A phenylalanine on a loop of the target, surrounded by side chains from two binder helices, is the landmark of this site. The target is a bacterial NADPH-dependent FMN reductase, and the binder is a 94-residue minibinder.

Target sequence: MKLVVVSAGLSVPSSTRLLADRLAAAVVRRADAEVDVQVIEVRDLAVEIAHNLTNGFPGRALAAAQDAVTGADGLIVVTPVFSASYSGLFKSFFDVLDKDALTGKPVLLAATGGTARHSLVLDHALRPLFSYLRAVAVPTGVYAASEDWGAEGLAERIERAGQELASLMPKAGHRTEPRVVPFAEQLAALEP

Starting binder: GLRGETEILIEIAFNYFRIYKSGDNKRSQRYLQKMAHYFKRHLSREELEEALRAIENGEFDAVFEREGEEYSQADIREVKEMIIFFLEYLIENS

Folding the sequences together gives this model.
């Protein structure tokens, strides 16, 4: 199984990445099979994301990250709260994916913030975005305020969300590789 | 300039190739369509012909080796052939 984690933390170290790592570990503990985990630090892609938004093409690193997200069996997405919402960088990464990239994909939604008062970001910003992208978000989203670290409630919610995502992820061996359409056919199908 | 646009074409053709080989046909088709729209808009027919001749003459071989560093020589040759057919398509449809 392939688990991809999209972490939009800006600092090193970041609480966003810490939450991302704990959620990934919870999924791995609950999975029935071996899980290959790949973490994408969105801050490392910021310049390529801006170029993709303005000229339409990803660079090599961003293209690889887009492939990883598209090919994932399950997705964890974690954003810091900026201006009561997901961060602009987080949103911009998803803006440069193909519109079908997340269709039917199991996703665990998470956010970090300085205060508990922004916990509604999960339901008012993240869930609508991923619903629009046609992802299958697990019922439990995870918000971690600064005061939540070390509290049993956060640990319990992390384990619950991790179990939910692990349960939705497809088991290995159920995929068939699609046939590659010959290049000449793709070229002939171009619209003027 | 034309040399800069030709180098961009080579770079993004390796990105296209990776998507193409993955078998994600919708994504590779969209990528190829974006390439076609971009180069039709930014290069004249005469510039497309000059880029094609320069690539065929080996003037960009160092760029192919640089962008293809992680690829086999067979893959690099395939990308070069794809670019040639792509430019020929654009020239005929410009």
């Amino acid at each position: 199984m392939k688990l991809v984690v999209v972490s939009a933390g800006l600092s090193v170290p970041s609480s966003t990445r810490l939450l991302a790592d704990r959620l990934a570990a919870a999924v791995v503990r609950r999975a029935d099979a071996e899980v290959d985990v790949q973490v994408i630090e969105v801050r490392d892609l910021a310049v390529e994301i801006a170029h993709n938004l303005t000229n339409g093409f990803p660079g090599r690193a961003l293209a690889a990250a887009q492939d990883a997200v598209t090919g994932a069996d399950g997705l964890i997405v974690v954003t810091p709260v900026f201006s009561a919402s997901y961060s602009g960088l987080f949103k911009s990464f998803f803006d440069v994916l193909d519109k079908d990239a997340l269709t039917g994909k199991p996703v665990l939604l998470a956010a970090t913030g300085g205060t508990a008062r922004h916990s509604l970001v999960l339901d008012h910003a993240l869930r609508p975005l991923f619903s629009y992208l046609r992802a299958v978000a697990v019922p439990t989203g995870v918000y971690a305020a600064s005061e939540d670290w070390g509290a049993e409630g956060l640990a319990e919610r992390i384990e619950r969300a991790g179990q939910e995502l692990a349960s939705l992820m497809p088991k290995a061996g159920h995929r068939t590789e699609p046939r590659v359409v010959p290049f000449a056919e793709q070229l002939a199908a171009l619209e003027p | 300039g034309l040399r800069g646009e030709t180098e961009i074409l080579i770079e993004i053709a390796f990105n296209y190739f990776r998507i193409y080989k993955s078998g994600d046909n919708k994504r590779s088709q969209r990528y190829l369509q974006k390439m076609a729209h971009y180069f039709k808009r930014h290069l004249s027919r005469e510039e497309l012909e000059e880029a094609l001749r320069a690539i065929e003459n080996g003037e960009f071989d160092a760029v192919f080796e640089r962008e293809g560093e992680e690829y086999s020589q067979a893959d690099i040759r395939e990308v070069k052939e794809m670019i040639i057919f792509f430019l020929e398509y654009l020239i005929e449809n410009s």

All structures and binding changes here come from a computational assessment of predicted interfaces, not from measurement.

The landmark is target Phe57. The target also presents a charged region, including Arg60, Asp67, Asp98 and Asp100, and a largely hydrophobic tail running from Pro178 to Pro192. Each variant makes one swap in the baseline, the best design so far, and is compared with it.

Scoring Glu67Asp, in binder helix 4, suggests essentially unchanged binding. Glutamate makes a backbone hydrogen bond with target Arg60, whereas the shorter aspartate forms a salt bridge with it. Trading one polar contact for another seems to bring no net benefit, and Glu67 stays.

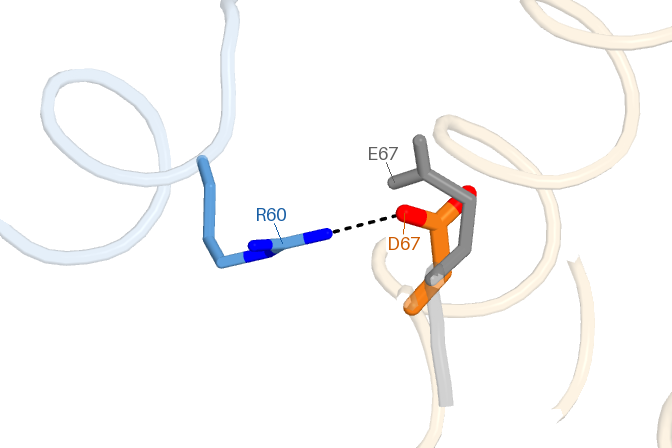
Binder swap Glu67Asp beside target Arg60, with the old side chain in gray, the new one in orange and the target residue in blue. In every panel, a dashed line is a polar contact in that particular model; only those that persist from model to model count as bonds in the text.

For Tyr20Arg, in helix 1, the predicted verdict is neutral. Tyrosine lies against target Val180, Pro182, Phe183 and Gln186 and hydrogen-bonds to the backbone of Val181 and Phe183. Arginine keeps all but the Pro182 contact and the Phe183 hydrogen bond, so its long stem and polar tip appear to stand in adequately. The baseline keeps tyrosine.

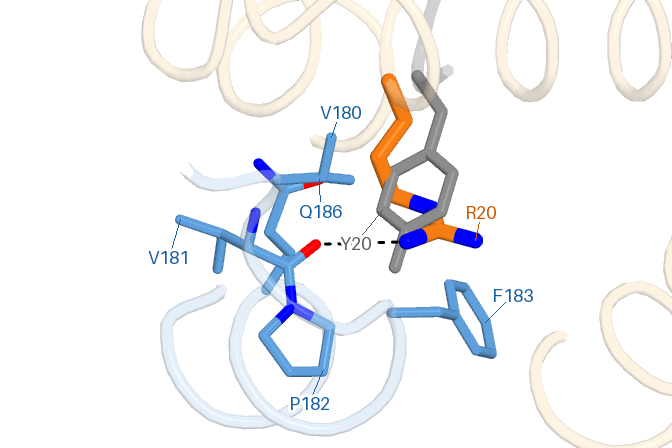
Tyr20Arg with target residues Val180 to Phe183 and Gln186.

Tyr20Val is modelled as a probable impairment and is set aside. The variant cannot be placed reliably on the target, so its contacts are unknown. Since tyrosine and arginine both serve, we can infer that the position needs reach and a hydrogen-bond donor, and valine offers neither.

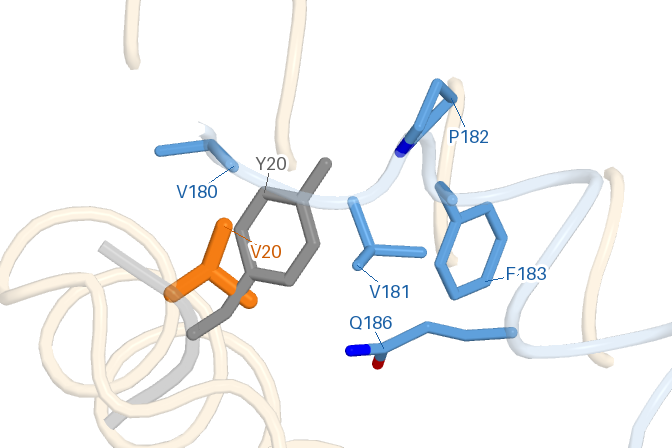
Tyr20Val with target residues Val180 to Phe183 and Gln186.

The computed binding call for Tyr31Thr, in helix 2, is a gain. Tyrosine rests against target Phe57 and Pro58, while threonine only grazes Phe57. Elsewhere, binder Arg30 comes against the like-charged target Lys99, and binder Asn15 and Tyr20 each lose a hydrogen bond to the target backbone. These contacts do not explain the gain, though removing a bulky ring may ease crowding. Thr31 enters the baseline.

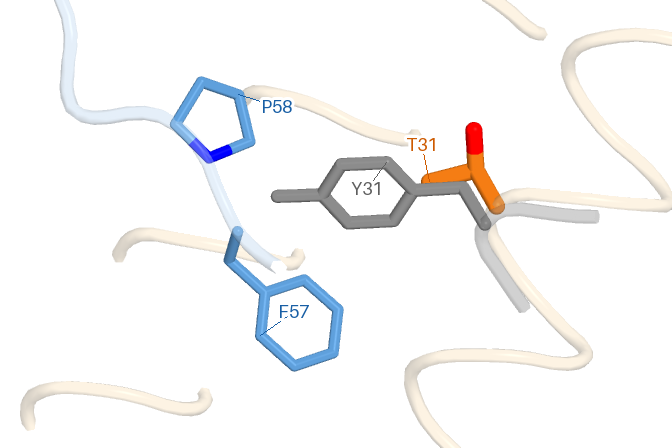
Tyr31Thr beside target Phe57 and Pro58.

With Tyr38Ile in helix 2, the binder is predicted to underperform the baseline. Tyrosine sits against target Phe57, and no dependable arrangement emerges with isoleucine. A side chain that branches close to the backbone may fit this spot poorly. The swap is dropped.

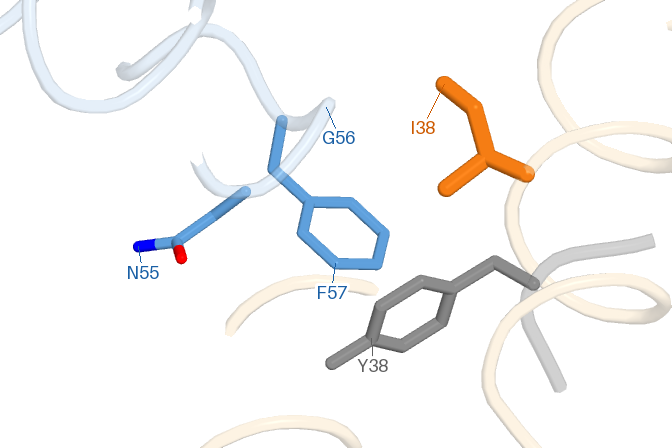
Tyr38Ile near target Asn55, Gly56 and Phe57.

The Tyr38Gln variant's expected grip is about as tight as before. Glutamine gives up target Phe57 and just brushes Asn55, while binder Asn15 and Arg18 pick up packing with target Pro58 and Asp67, respectively. An aromatic ring therefore seems dispensable here, and isoleucine's trouble more likely lies in its shape or its lack of a polar tip. Tyr38 remains.

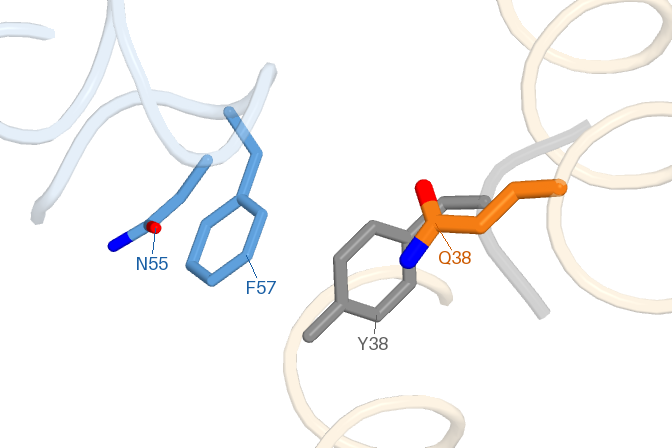
Tyr38Gln near target Asn55 and Phe57.

Modelling Arg30Lys, in helix 2, suggests much poorer binding. Arginine forms salt bridges with target Asp98 and Asp100, on either side of Lys99, but the lysine variant has no well-defined docking. The charge is conserved, so the likely difference is geometry: arginine's broad guanidinium group can span two carboxylates more readily than a single amine can. Arg30 is retained.

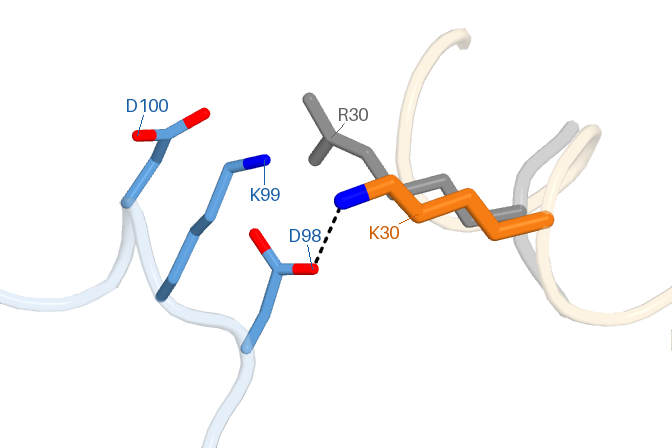
Arg30Lys with target Asp98, Lys99 and Asp100.

For Gln29Gly, also in helix 2, the computed verdict is neutral. Glutamine leans on target Gln186 and hydrogen-bonds to its backbone, whereas glycine hardly reaches it. New hydrogen bonds from binder Tyr20 to target Val181 and from binder Asn25 to target Gln186 may compensate. The baseline is unchanged.

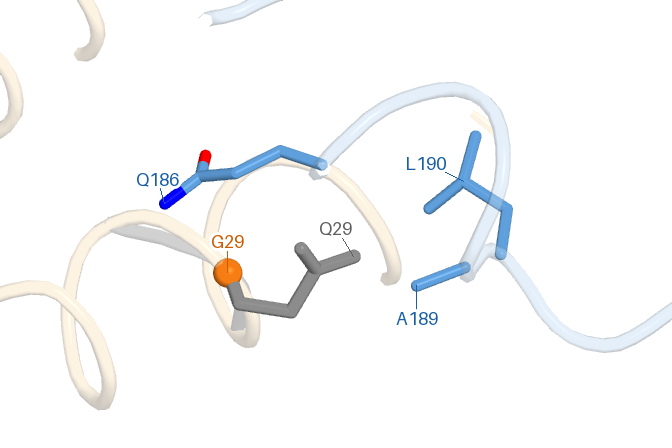
Gln29Gly with target Gln186, Ala189 and Leu190.

Gly23Ser, in the loop between helices 1 and 2, is predicted to be a severe impairment. Glycine makes only glancing contact with target Pro178 and Val180, and with serine the complex becomes uncertain. Such light contacts do not account for the loss. Perhaps the turn needs backbone angles that favor glycine, or has no room for a side chain. Gly23 stays.

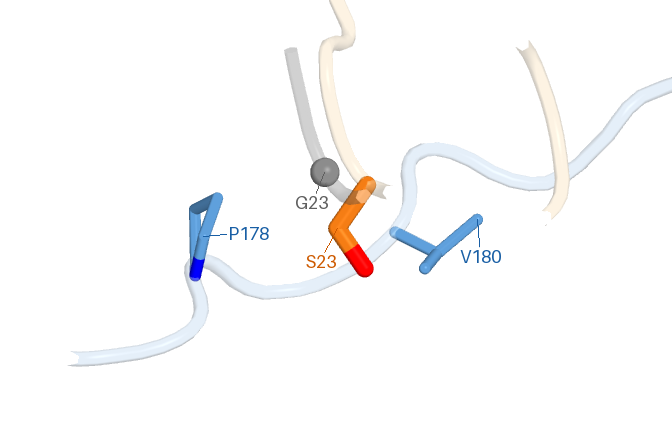
Gly23Ser near target Pro178 and Val180.

The modelled call for Gln33Lys, in helix 2, is a large loss. Glutamine lies along target Leu190 and Glu191 and hydrogen-bonds to the Glu191 backbone. Lysine might look attractive beside a glutamate, yet it yields no trustworthy placement and is discarded. A neutral amide plausibly suits this backbone contact better than a charged amine does.

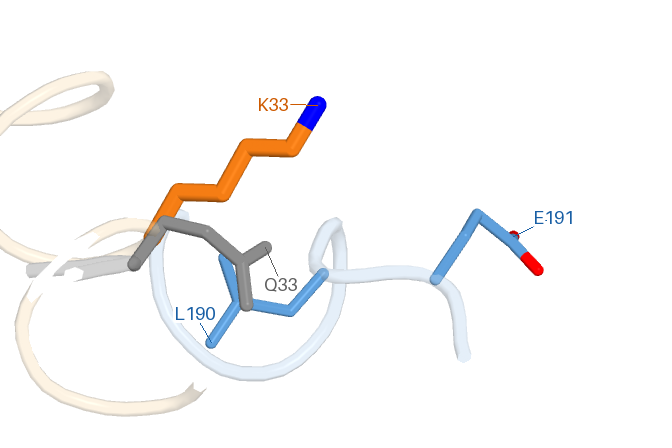
Gln33Lys beside target Leu190 and Glu191.

With Ile8Phe in helix 1, the binder is predicted to outperform the baseline by a wide margin. Isoleucine has no consistent contact with the target, while phenylalanine reaches target Asn55 and Phe57. The longer, flat side chain probably helps enclose the target's aromatic ring. A salt bridge also appears between binder Glu70 and target Arg60 and may contribute. Phe8 is carried forward alongside Thr31.

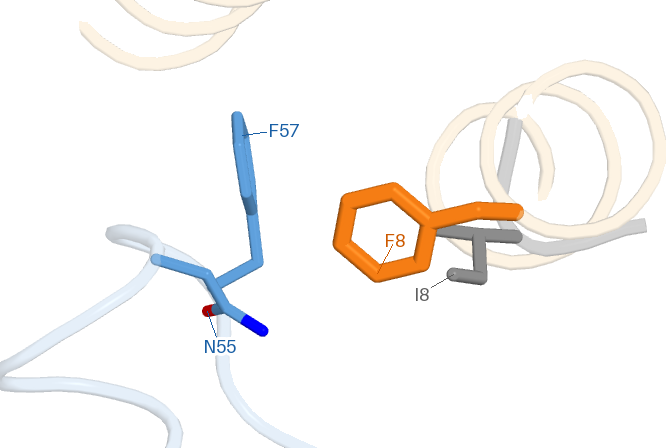
Ile8Phe with target Asn55 and Phe57.

The Ser28Leu variant's computed grip is far looser than before. Serine, in helix 2, hydrogen-bonds to target Gln186, and the leucine variant cannot be positioned with any certainty. Leucine both removes the hydroxyl and adds bulk, so either change could be responsible. The baseline keeps serine.

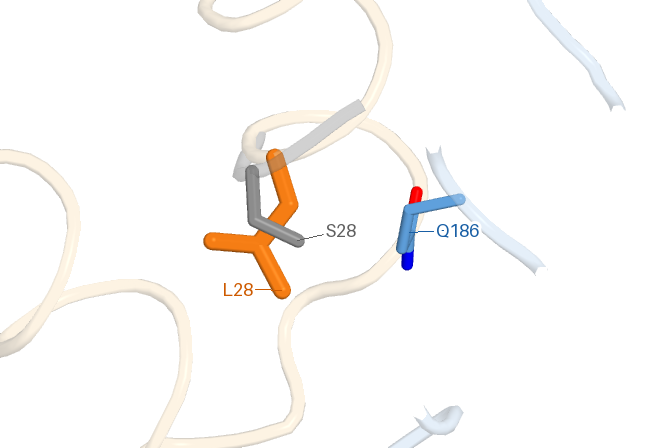
Ser28Leu beside target Gln186.

Scoring Met82Ile, in helix 5, suggests about the same binding. Both side chains rest against target Phe183, which implies that this contact asks for hydrophobic surface and is tolerant about its shape. Met82 stays in place.

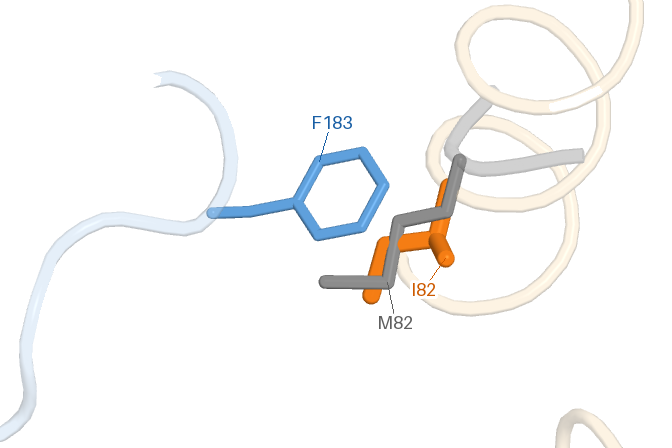
Met82Ile beside target Phe183.

For Thr31Val, back in helix 2, the predicted verdict is favorable. Like threonine, valine only skims target Phe57. Elsewhere, binder Arg18 gains packing against target Asp67, and binder Tyr20 recovers its hydrogen bond to the target Val181 backbone. The swap replaces a hydroxyl with a methyl at nearly constant size. Read together with the tyrosine result, it suggests a preference for a compact, nonpolar residue. Val31 joins the baseline.

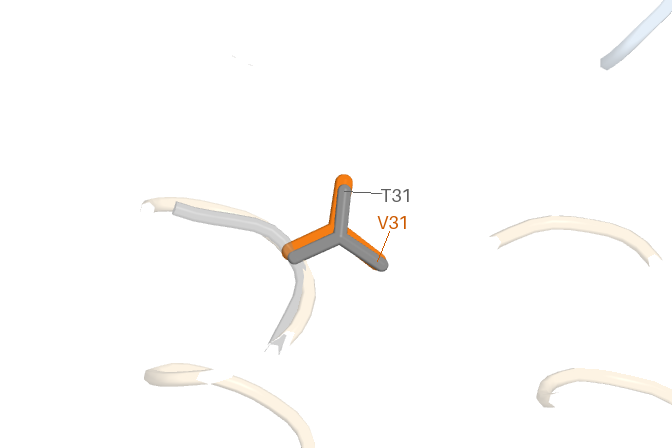
Thr31Val, with no target residue near enough to be drawn.

Lys34Asp, in helix 2, is modelled as a major impairment and is not kept. Lysine lies against target Phe57, presumably through its hydrocarbon stem, while the aspartate variant has no credible bound arrangement. Aspartate shortens that stem, reverses the charge and is less suited to a helix, and this one swap cannot separate those effects.

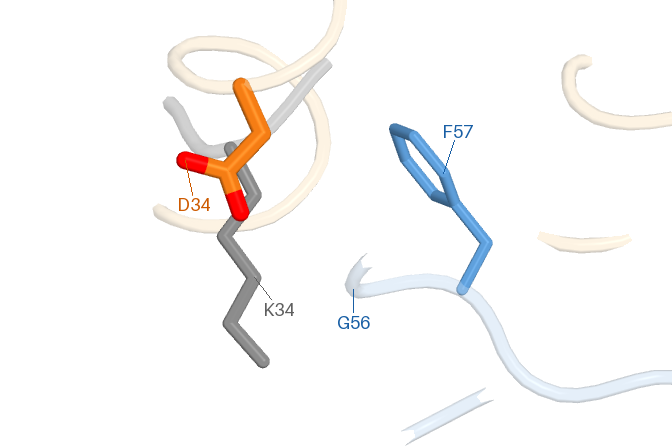
Lys34Asp near target Gly56 and Phe57.

The best design overall carries Ile8Phe and Tyr31Val, the latter reached through threonine. It is predicted to bind far better than the start, and its interface is modelled with confidence.

Final binder: GLRGETEFLIEIAFNYFRIYKSGDNKRSQRVLQKMAHYFKRHLSREELEEALRAIENGEFDAVFEREGEEYSQADIREVKEMIIFFLEYLIENS

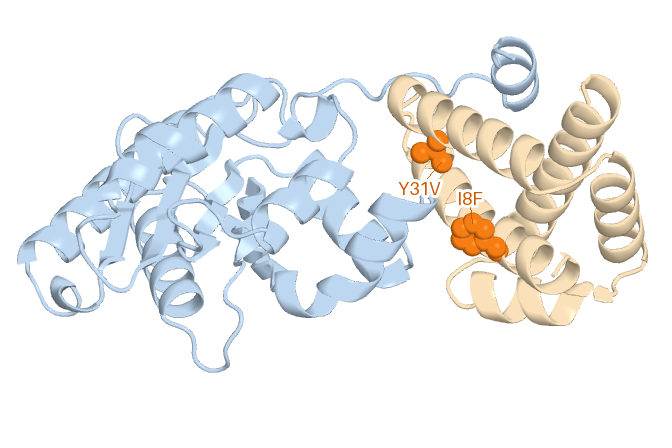
The whole final complex, with the target in pale blue, the binder in pale orange and the side chains that differ from the start as orange spheres.

Around target Phe57, the predictions favor a hydrophobic enclosure: an aromatic ring at binder position 8, joined by Ile12, Met35, Tyr38 and the long side chain of Lys34, with a compact nonpolar residue at 31. Glutamine is tolerated at 38. In the charged region, they favor arginine at binder position 30 to bridge target Asp98 and Asp100. Binder Arg18 and Arg27 pair with target Asp67, and acidic residues at binder positions 67 and 70 meet target Arg60.

Along the target's tail, the predictions favor a long hydrogen-bond donor at binder position 20, glycine at 23, serine at 28 and glutamine at 33. Binder Tyr16, Asn25, Leu32 and Tyr89 also line the tail, although no swap tests them, while positions 29 and 82 show some latitude. The changes to avoid, on the same computed evidence, are valine at 20, isoleucine at 38, added bulk at 23 or 28, lysine at 30 or 33, and aspartate at 34.